Client: The target is serine acetyltransferase from Enterobacterales.

Target sequence: MLKNIGHVWREVKAAGSIKAKLVILLFRLSTIYQSSNALLKIISIPFVVLNKVINEWLFCVEIPHRTQIGFGLKIYHPHCIVVNSDVIIGANCTLRQGVTIGSVINREGHTTKSPVLGNQVELGANAILLGDITLGDNVKVGAGTVVTKSLAAGKVVVGYGARELN

Starting minibinder: GKSPEEQLKELAKGDGKALLRRMMRLYERLVDDESMKEFLRSFGASDEMLEGYEKAEDKEAYLDEFIDALEKRRQ

Here is the predicted structure of the unmutated complex.
Amino acid sequence: MLKNIGHVWREVKAAGSIKAKLVILLFRLSTIYQSSNALLKIISIPFVVLNKVINEWLFCVEIPHRTQIGFGLKIYHPHCIVVNSDVIIGANCTLRQGVTIGSVINREGHTTKSPVLGNQVELGANAILLGDITLGDNVKVGAGTVVTKSLAAGKVVVGYGARELN
Amino acid sequence: GKSPEEQLKELAKGDGKALLRRMMRLYERLVDDESMKEFLRSFGASDEMLEGYEKAEDKEAYLDEFIDALEKRRQ
Repeated sequence: MLKNIGHVWREVKAAGSIKAKLVILLFRLSTIYQSSNALLKIISIPFVVLNKVINEWLFCVEIPHRTQIGFGLKIYHPHCIVVNSDVIIGANCTLRQGVTIGSVINREGHTTKSPVLGNQVELGANAILLGDITLGDNVKVGAGTVVTKSLAAGKVVVGYGARELN
Repeated sequence: GKSPEEQLKELAKGDGKALLRRMMRLYERLVDDESMKEFLRSFGASDEMLEGYEKAEDKEAYLDEFIDALEKRRQ
């Protein structure tokens, strides 16, 4: 965990806005909670608090401290993002405003596992990923697209285009 | 090295007990019961202990007793 300070610094430095820098920094500090070292886990709790109060409550960016996200995370316009704690996201992925990544309740009434994303996945504004699905490396999801089925590596998907009503 | 449970016991026996108590109270106030149960399980809490936590009327008092039990636990 602490061995990755260089990776965190590079993420924060690369973020384009002060809000994005704060969101990424507070999230990454909160992930110290994932350590197998009990002292590190305990002392990380103030950062878990900050990730909740500042990122989730104030900035409306919900990425829980237990979420496993590879380094190189980019967040453009960090607003109204919701990621379930059991989501797995690979390295060098991009999230944009309004992205939702979560589970569903299946027909048996049970909550499914959440999506697993590979490396270099790009999510457009308001993209929605739901259920027990896997997105392969280098997948791109267009703005406003709802994905409920797995996508092979390299796929590009988009939702509905504009329609003119008479 | 040491398991997370053994590490927590050492913290509970030393000067770190006050830190542990304060941090557990902060965490409990902010997270739901499922997250708190995950936290307790990561330090070796049994299913019986987790059920006791969930049923407790005063969860802070329950967590204080959990910490005190770590200090006393089987020598």

Consultant: All structures and binding changes here are computed predictions, not lab measurements.

Client: The binder's F43, in helix 3, rests against target A38, K41 and I42. Would F43Y bind less well than the starting parent?

Consultant: Yes, far less well in the prediction, which gives no reliable binding position. The added hydroxyl may suit this largely nonpolar contact poorly.

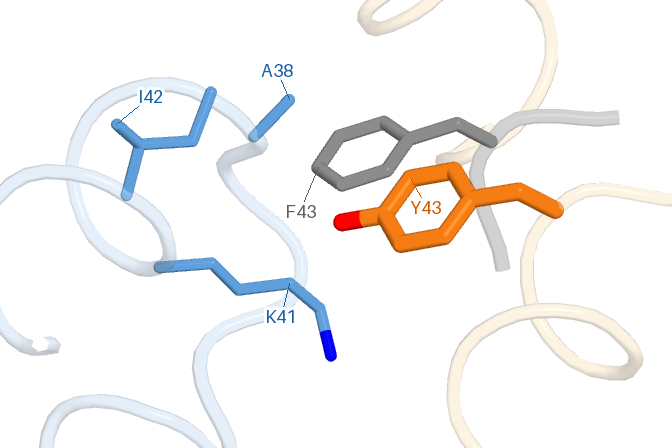
F43Y near target A38, K41 and I42, with the old side chain gray, the new one orange and target residues blue. The close-ups each come from a single predicted structure, whose polar contacts are dashed; the description keeps to bonds found in a majority of the models.

Client: Binder L19, in helix 2, only grazes target I42 and I43. What is the predicted effect of L19A?

Consultant: Decline, and a large one. The binder's placement becomes uncertain, which such slight contacts don't explain.

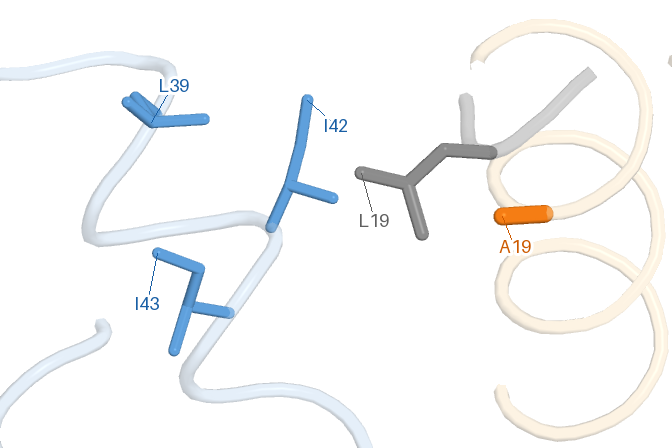
L19A near target L39, I42 and I43.

Client: Binder Y27, in helix 2, hydrogen-bonds to target Y33 and H65 and also touches I45 and V48. Can I order Y27F without risking binding?

Consultant: No, predicted binding drops sharply, and no convincing complex forms. Phenylalanine keeps the ring but lacks the hydroxyl, so those hydrogen bonds probably matter.

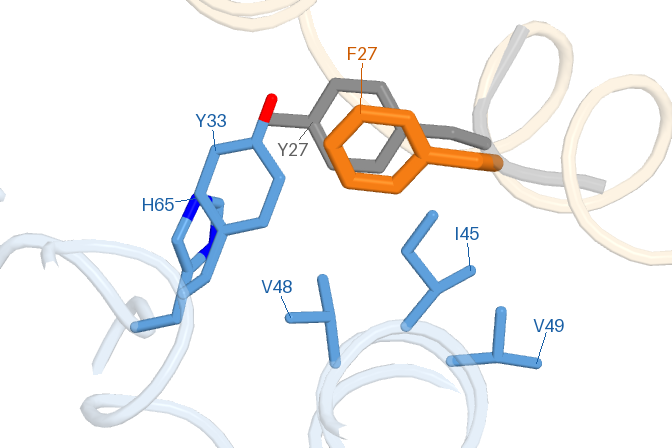
Y27F near target Y33, I45, V48, V49 and H65.

Client: Binder M23, in helix 2, nestles against target I42, I45 and P46. With M23F, is binding predicted to drop?

Consultant: Yes, steeply, leaving no dependable pose. A rigid ring may not fit where flexible methionine does.

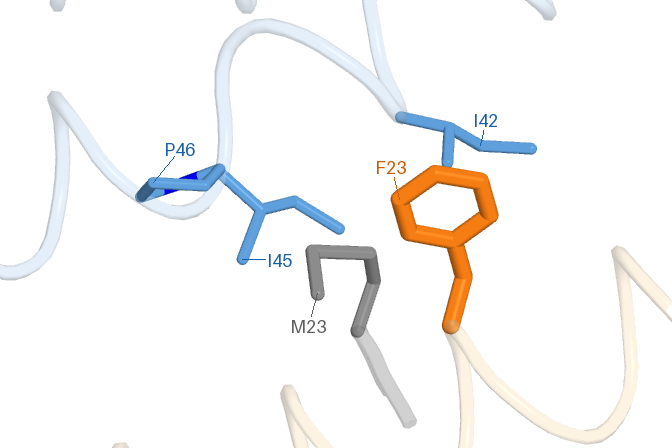
M23F near target I42, I45 and P46.

Client: Binder E38, in helix 3, hydrogen-bonds to target Y33. Would E38S bind less well than the parent?

Consultant: Yes, the modelled loss is large and the docking uncertain. Serine is probably too short to reach that tyrosine.

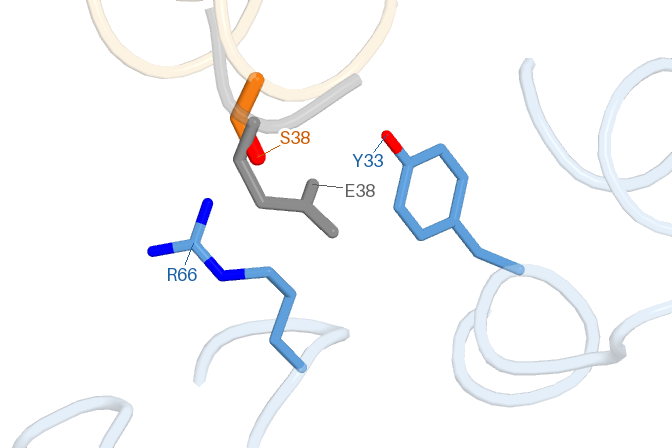
E38S near target Y33 and R66.

Client: Binder Q7, in helix 1, touches target A38 and hydrogen-bonds to its backbone. What is the forecast for Q7W?

Consultant: Decline, a steep one, with no trustworthy placement. Bulky tryptophan likely cannot reproduce glutamine's bond to the backbone.

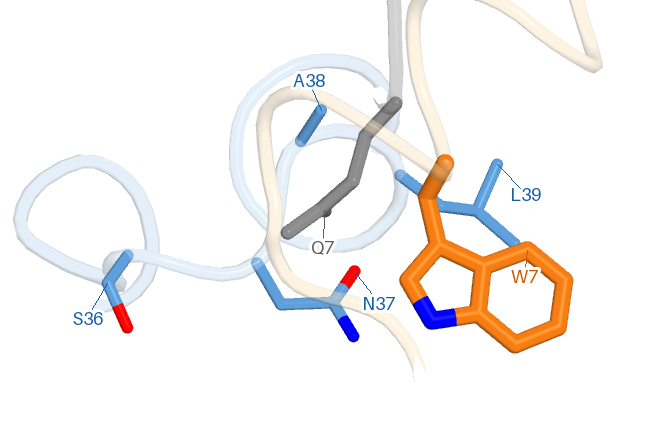
Q7W laid onto the parent's pose, near target S36, N37, A38 and L39.

Client: Back to binder L19 and its faint contact with target I42 and I43. Is L19W safe to order?

Consultant: No, binding is expected to fall greatly, and the pose is unresolved. Since smaller and larger residues both fare badly, leucine's size may help support the binder's own fold.

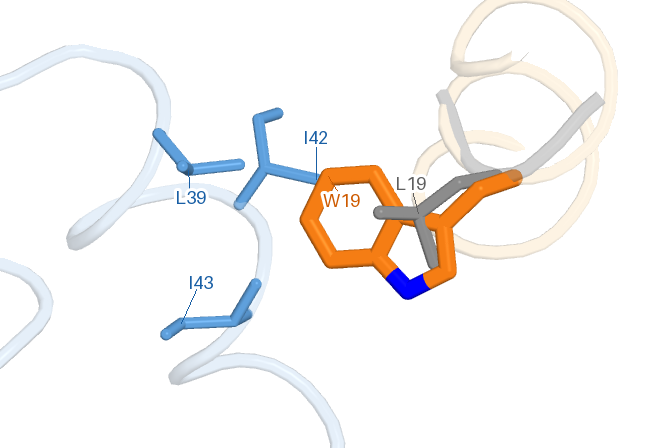
L19W laid onto the parent's pose, near target L39, I42 and I43.

Client: Binder L11, in helix 1, leans on target L39. Assuming L11F, does predicted binding drop?

Consultant: Yes, by a lot. No clear arrangement emerges, perhaps because the ring crowds a leucine-to-leucine contact. The starting design remains the parent.

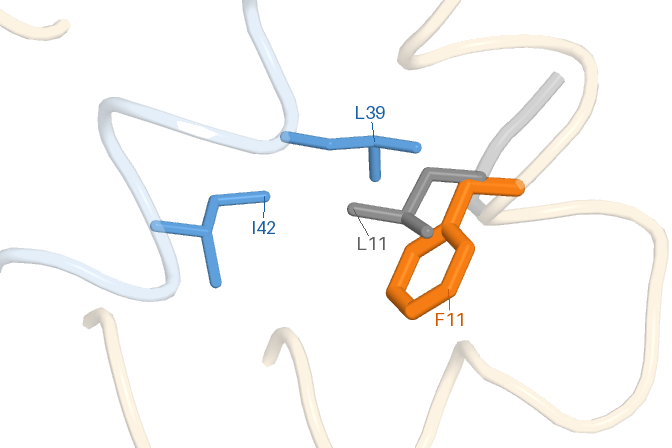
L11F near target L39 and I42.

Client: Binder S35, in helix 3, hardly reaches target R66. Would S35D bind less well than the parent?

Consultant: No, it is predicted to bind far better. D35 forms a salt bridge with target R66, and binder E38 gains one with target K41, although binder F39 loses contact with target I45. Pairing acids with these basic residues likely anchors helix 3. This variant becomes the parent.

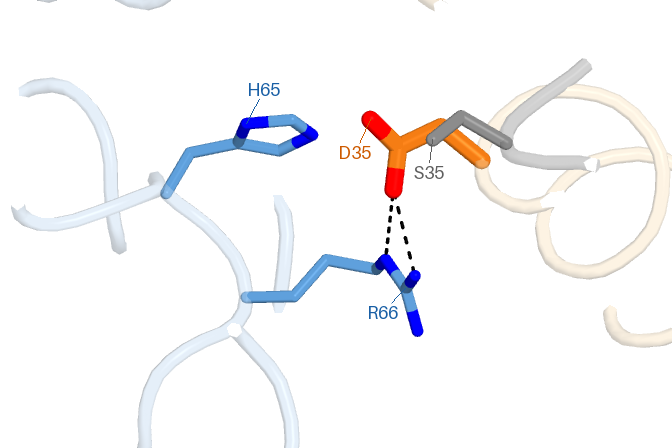
S35D near target H65 and R66.

Client: In this parent, L30 in helix 2 touches target V49, K52 and W57. How would you sum up L30I?

Consultant: Improvement, according to the prediction. I30 keeps target V49 and K52 but leaves W57. Its branched shape may fit better, though the contacts alone don't explain the gain. The parent now carries S35D/L30I.

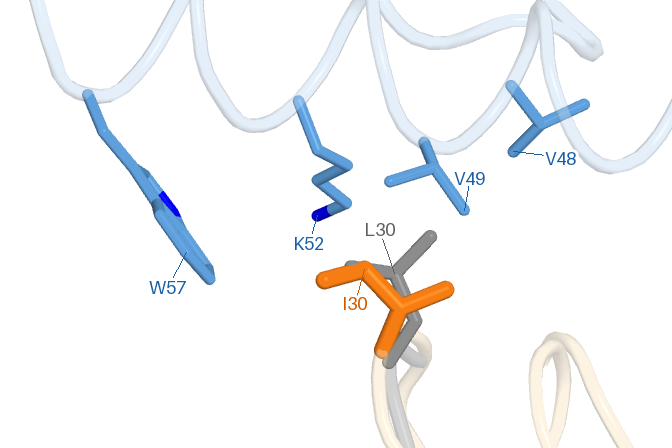
L30I near target V48, V49, K52 and W57.

Client: Binder L20, in helix 2, sits against target I42. Can I order L20Q without worrying about binding?

Consultant: No, binding is expected to drop. Q20 still meets target I42, and binder E38 and F39 even add packing with target Y33 and I45, respectively. A polar amide is probably a poorer partner for isoleucine than leucine is.

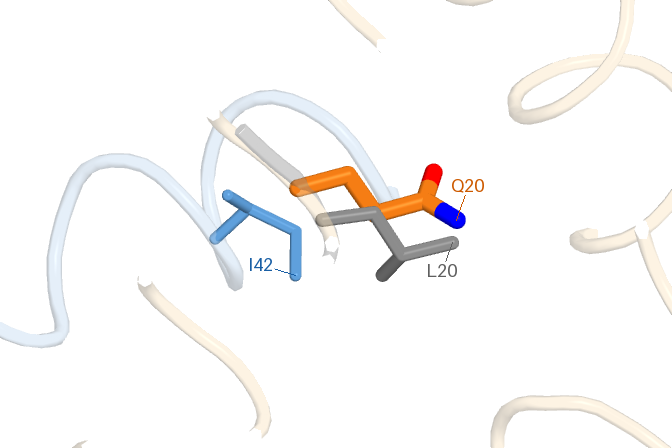
L20Q near target I42.

Client: Binder E34, in helix 3, just brushes target R66. Suppose E34Q is introduced: is binding predicted to fall?

Consultant: No, it is predicted to stay about level. Q34 remains marginal, suggesting this charge matters little. The bridge from binder E38 to target K41 disappears, so it may be dispensable too. The mutation is not carried forward.

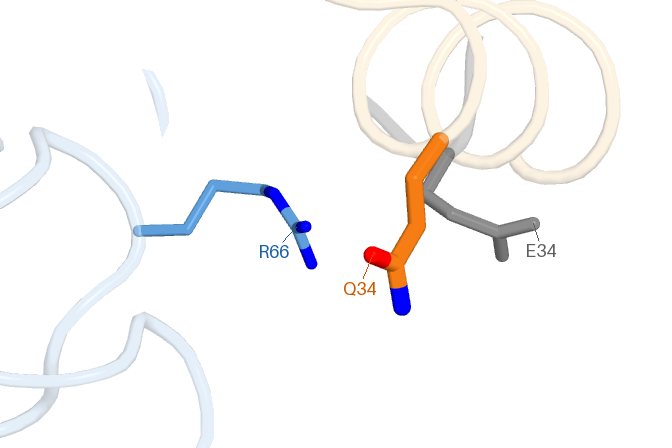
E34Q near target R66.

Client: Binder Q7 still touches target A38 and bonds to its backbone. Would Q7W bind less well than the current parent?

Consultant: Yes, less well, as modelled. Here W7 lies against target N37 and A38, but the hydrogen bond is gone, and the added packing apparently cannot replace it.

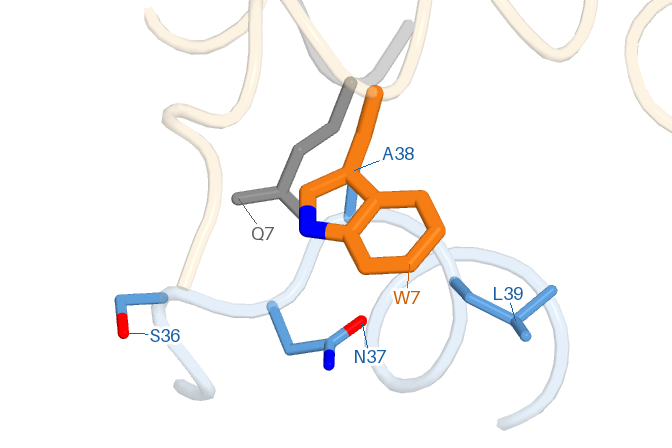
Q7W near target S36, N37, A38 and L39.

Client: Binder F43 still contacts target A38, K41 and I42. What verdict describes F43Y on this parent?

Consultant: Decline, in predicted binding. Y43 keeps target A38 and K41 but loses I42, perhaps because accommodating the hydroxyl shifts the ring. Both this mutation and Q7W cost less than before, suggesting that this parent tolerates disruption better.

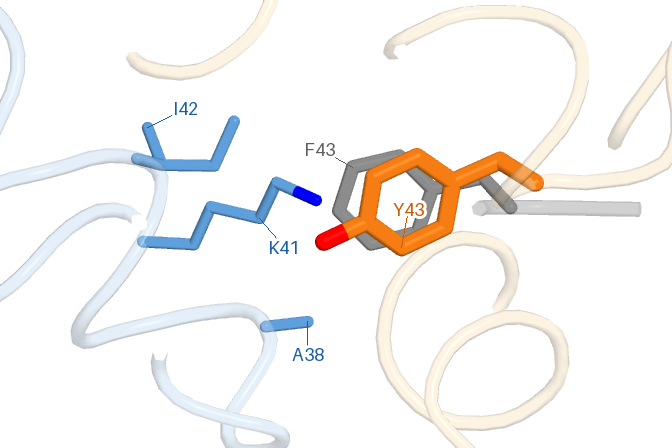
F43Y near target A38, K41 and I42.

Client: Binder F39, in helix 3, presses against target Y33 and I42. Can I order F39M and keep binding?

Consultant: Yes, predicted binding holds about steady. M39 retains target Y33 and gives up I42, so a nonaromatic hydrophobic residue seems sufficient. With no clear gain, the parent keeps F39.

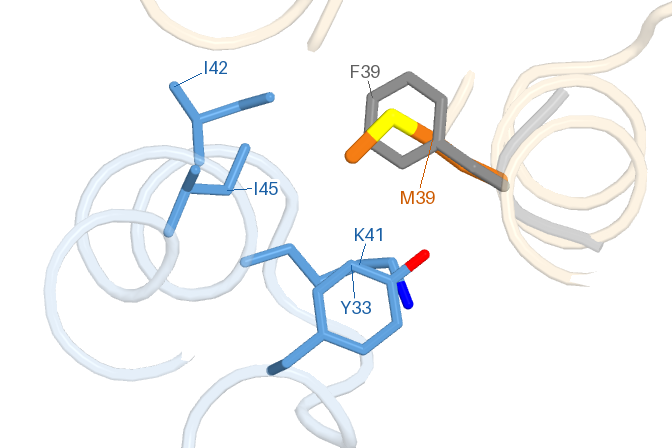
F39M near target Y33, K41, I42 and I45.

Client: Binder Y27 still bonds to target Y33 and H65, and lies against those residues, I45 and V48. If it is mutated to give Y27D, is binding predicted to drop?

Consultant: Yes, severely, and the binder can no longer be placed reliably. Aspartate removes the ring and likely cannot reach either bonding partner. Together with Y27F, this suggests the site needs a hydroxyl held at tyrosine's length.

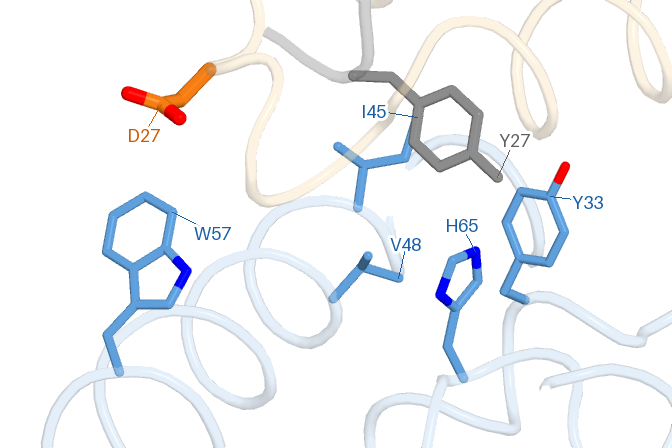
Y27D laid onto the parent's pose, near target Y33, I45, V48, W57 and H65.

Client: Which variant ranks highest overall?

Consultant: S35D/L30I, which has a confidently modelled interface and is predicted to bind far better than the start.

Its sequence: GKSPEEQLKELAKGDGKALLRRMMRLYERIVDDEDMKEFLRSFGASDEMLEGYEKAEDKEAYLDEFIDALEKRRQ

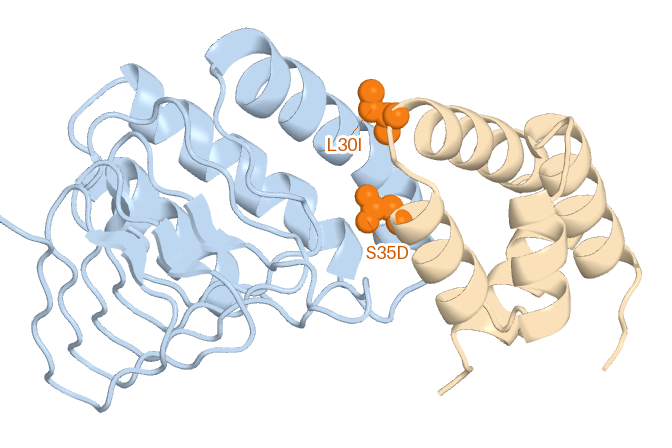
The final complex, with the target pale blue, the binder pale orange and the S35D/L30I side chains as orange spheres.

Client: What does this target want from a binder?

Consultant: The predictions favor hydrophobic cover for the target's helical patch of I42, I45, P46 and V49. On the binder, that means leucines at 20 and 26, flexible methionine at 23, isoleucine at 30, phenylalanine at 43, and phenylalanine or methionine at 39. Position 26 is supported by its contacts alone.

Around that patch, they favor polar side chains with suitable reach: binder Q7 for the backbone of target A38, binder Y27 for target Y33 and H65, and binder E38 for target Y33. The largest predicted gain comes from binder D35 facing target R66, whereas the charge at binder position 34 seems optional.

They disfavor bulky aromatics at binder positions 7, 11 and 23, added polarity at 20 and 43, and loss of the hydrogen-bonding groups at 27 and 38. They also favor keeping binder L19, a reminder that a residue can matter while scarcely contacting the target.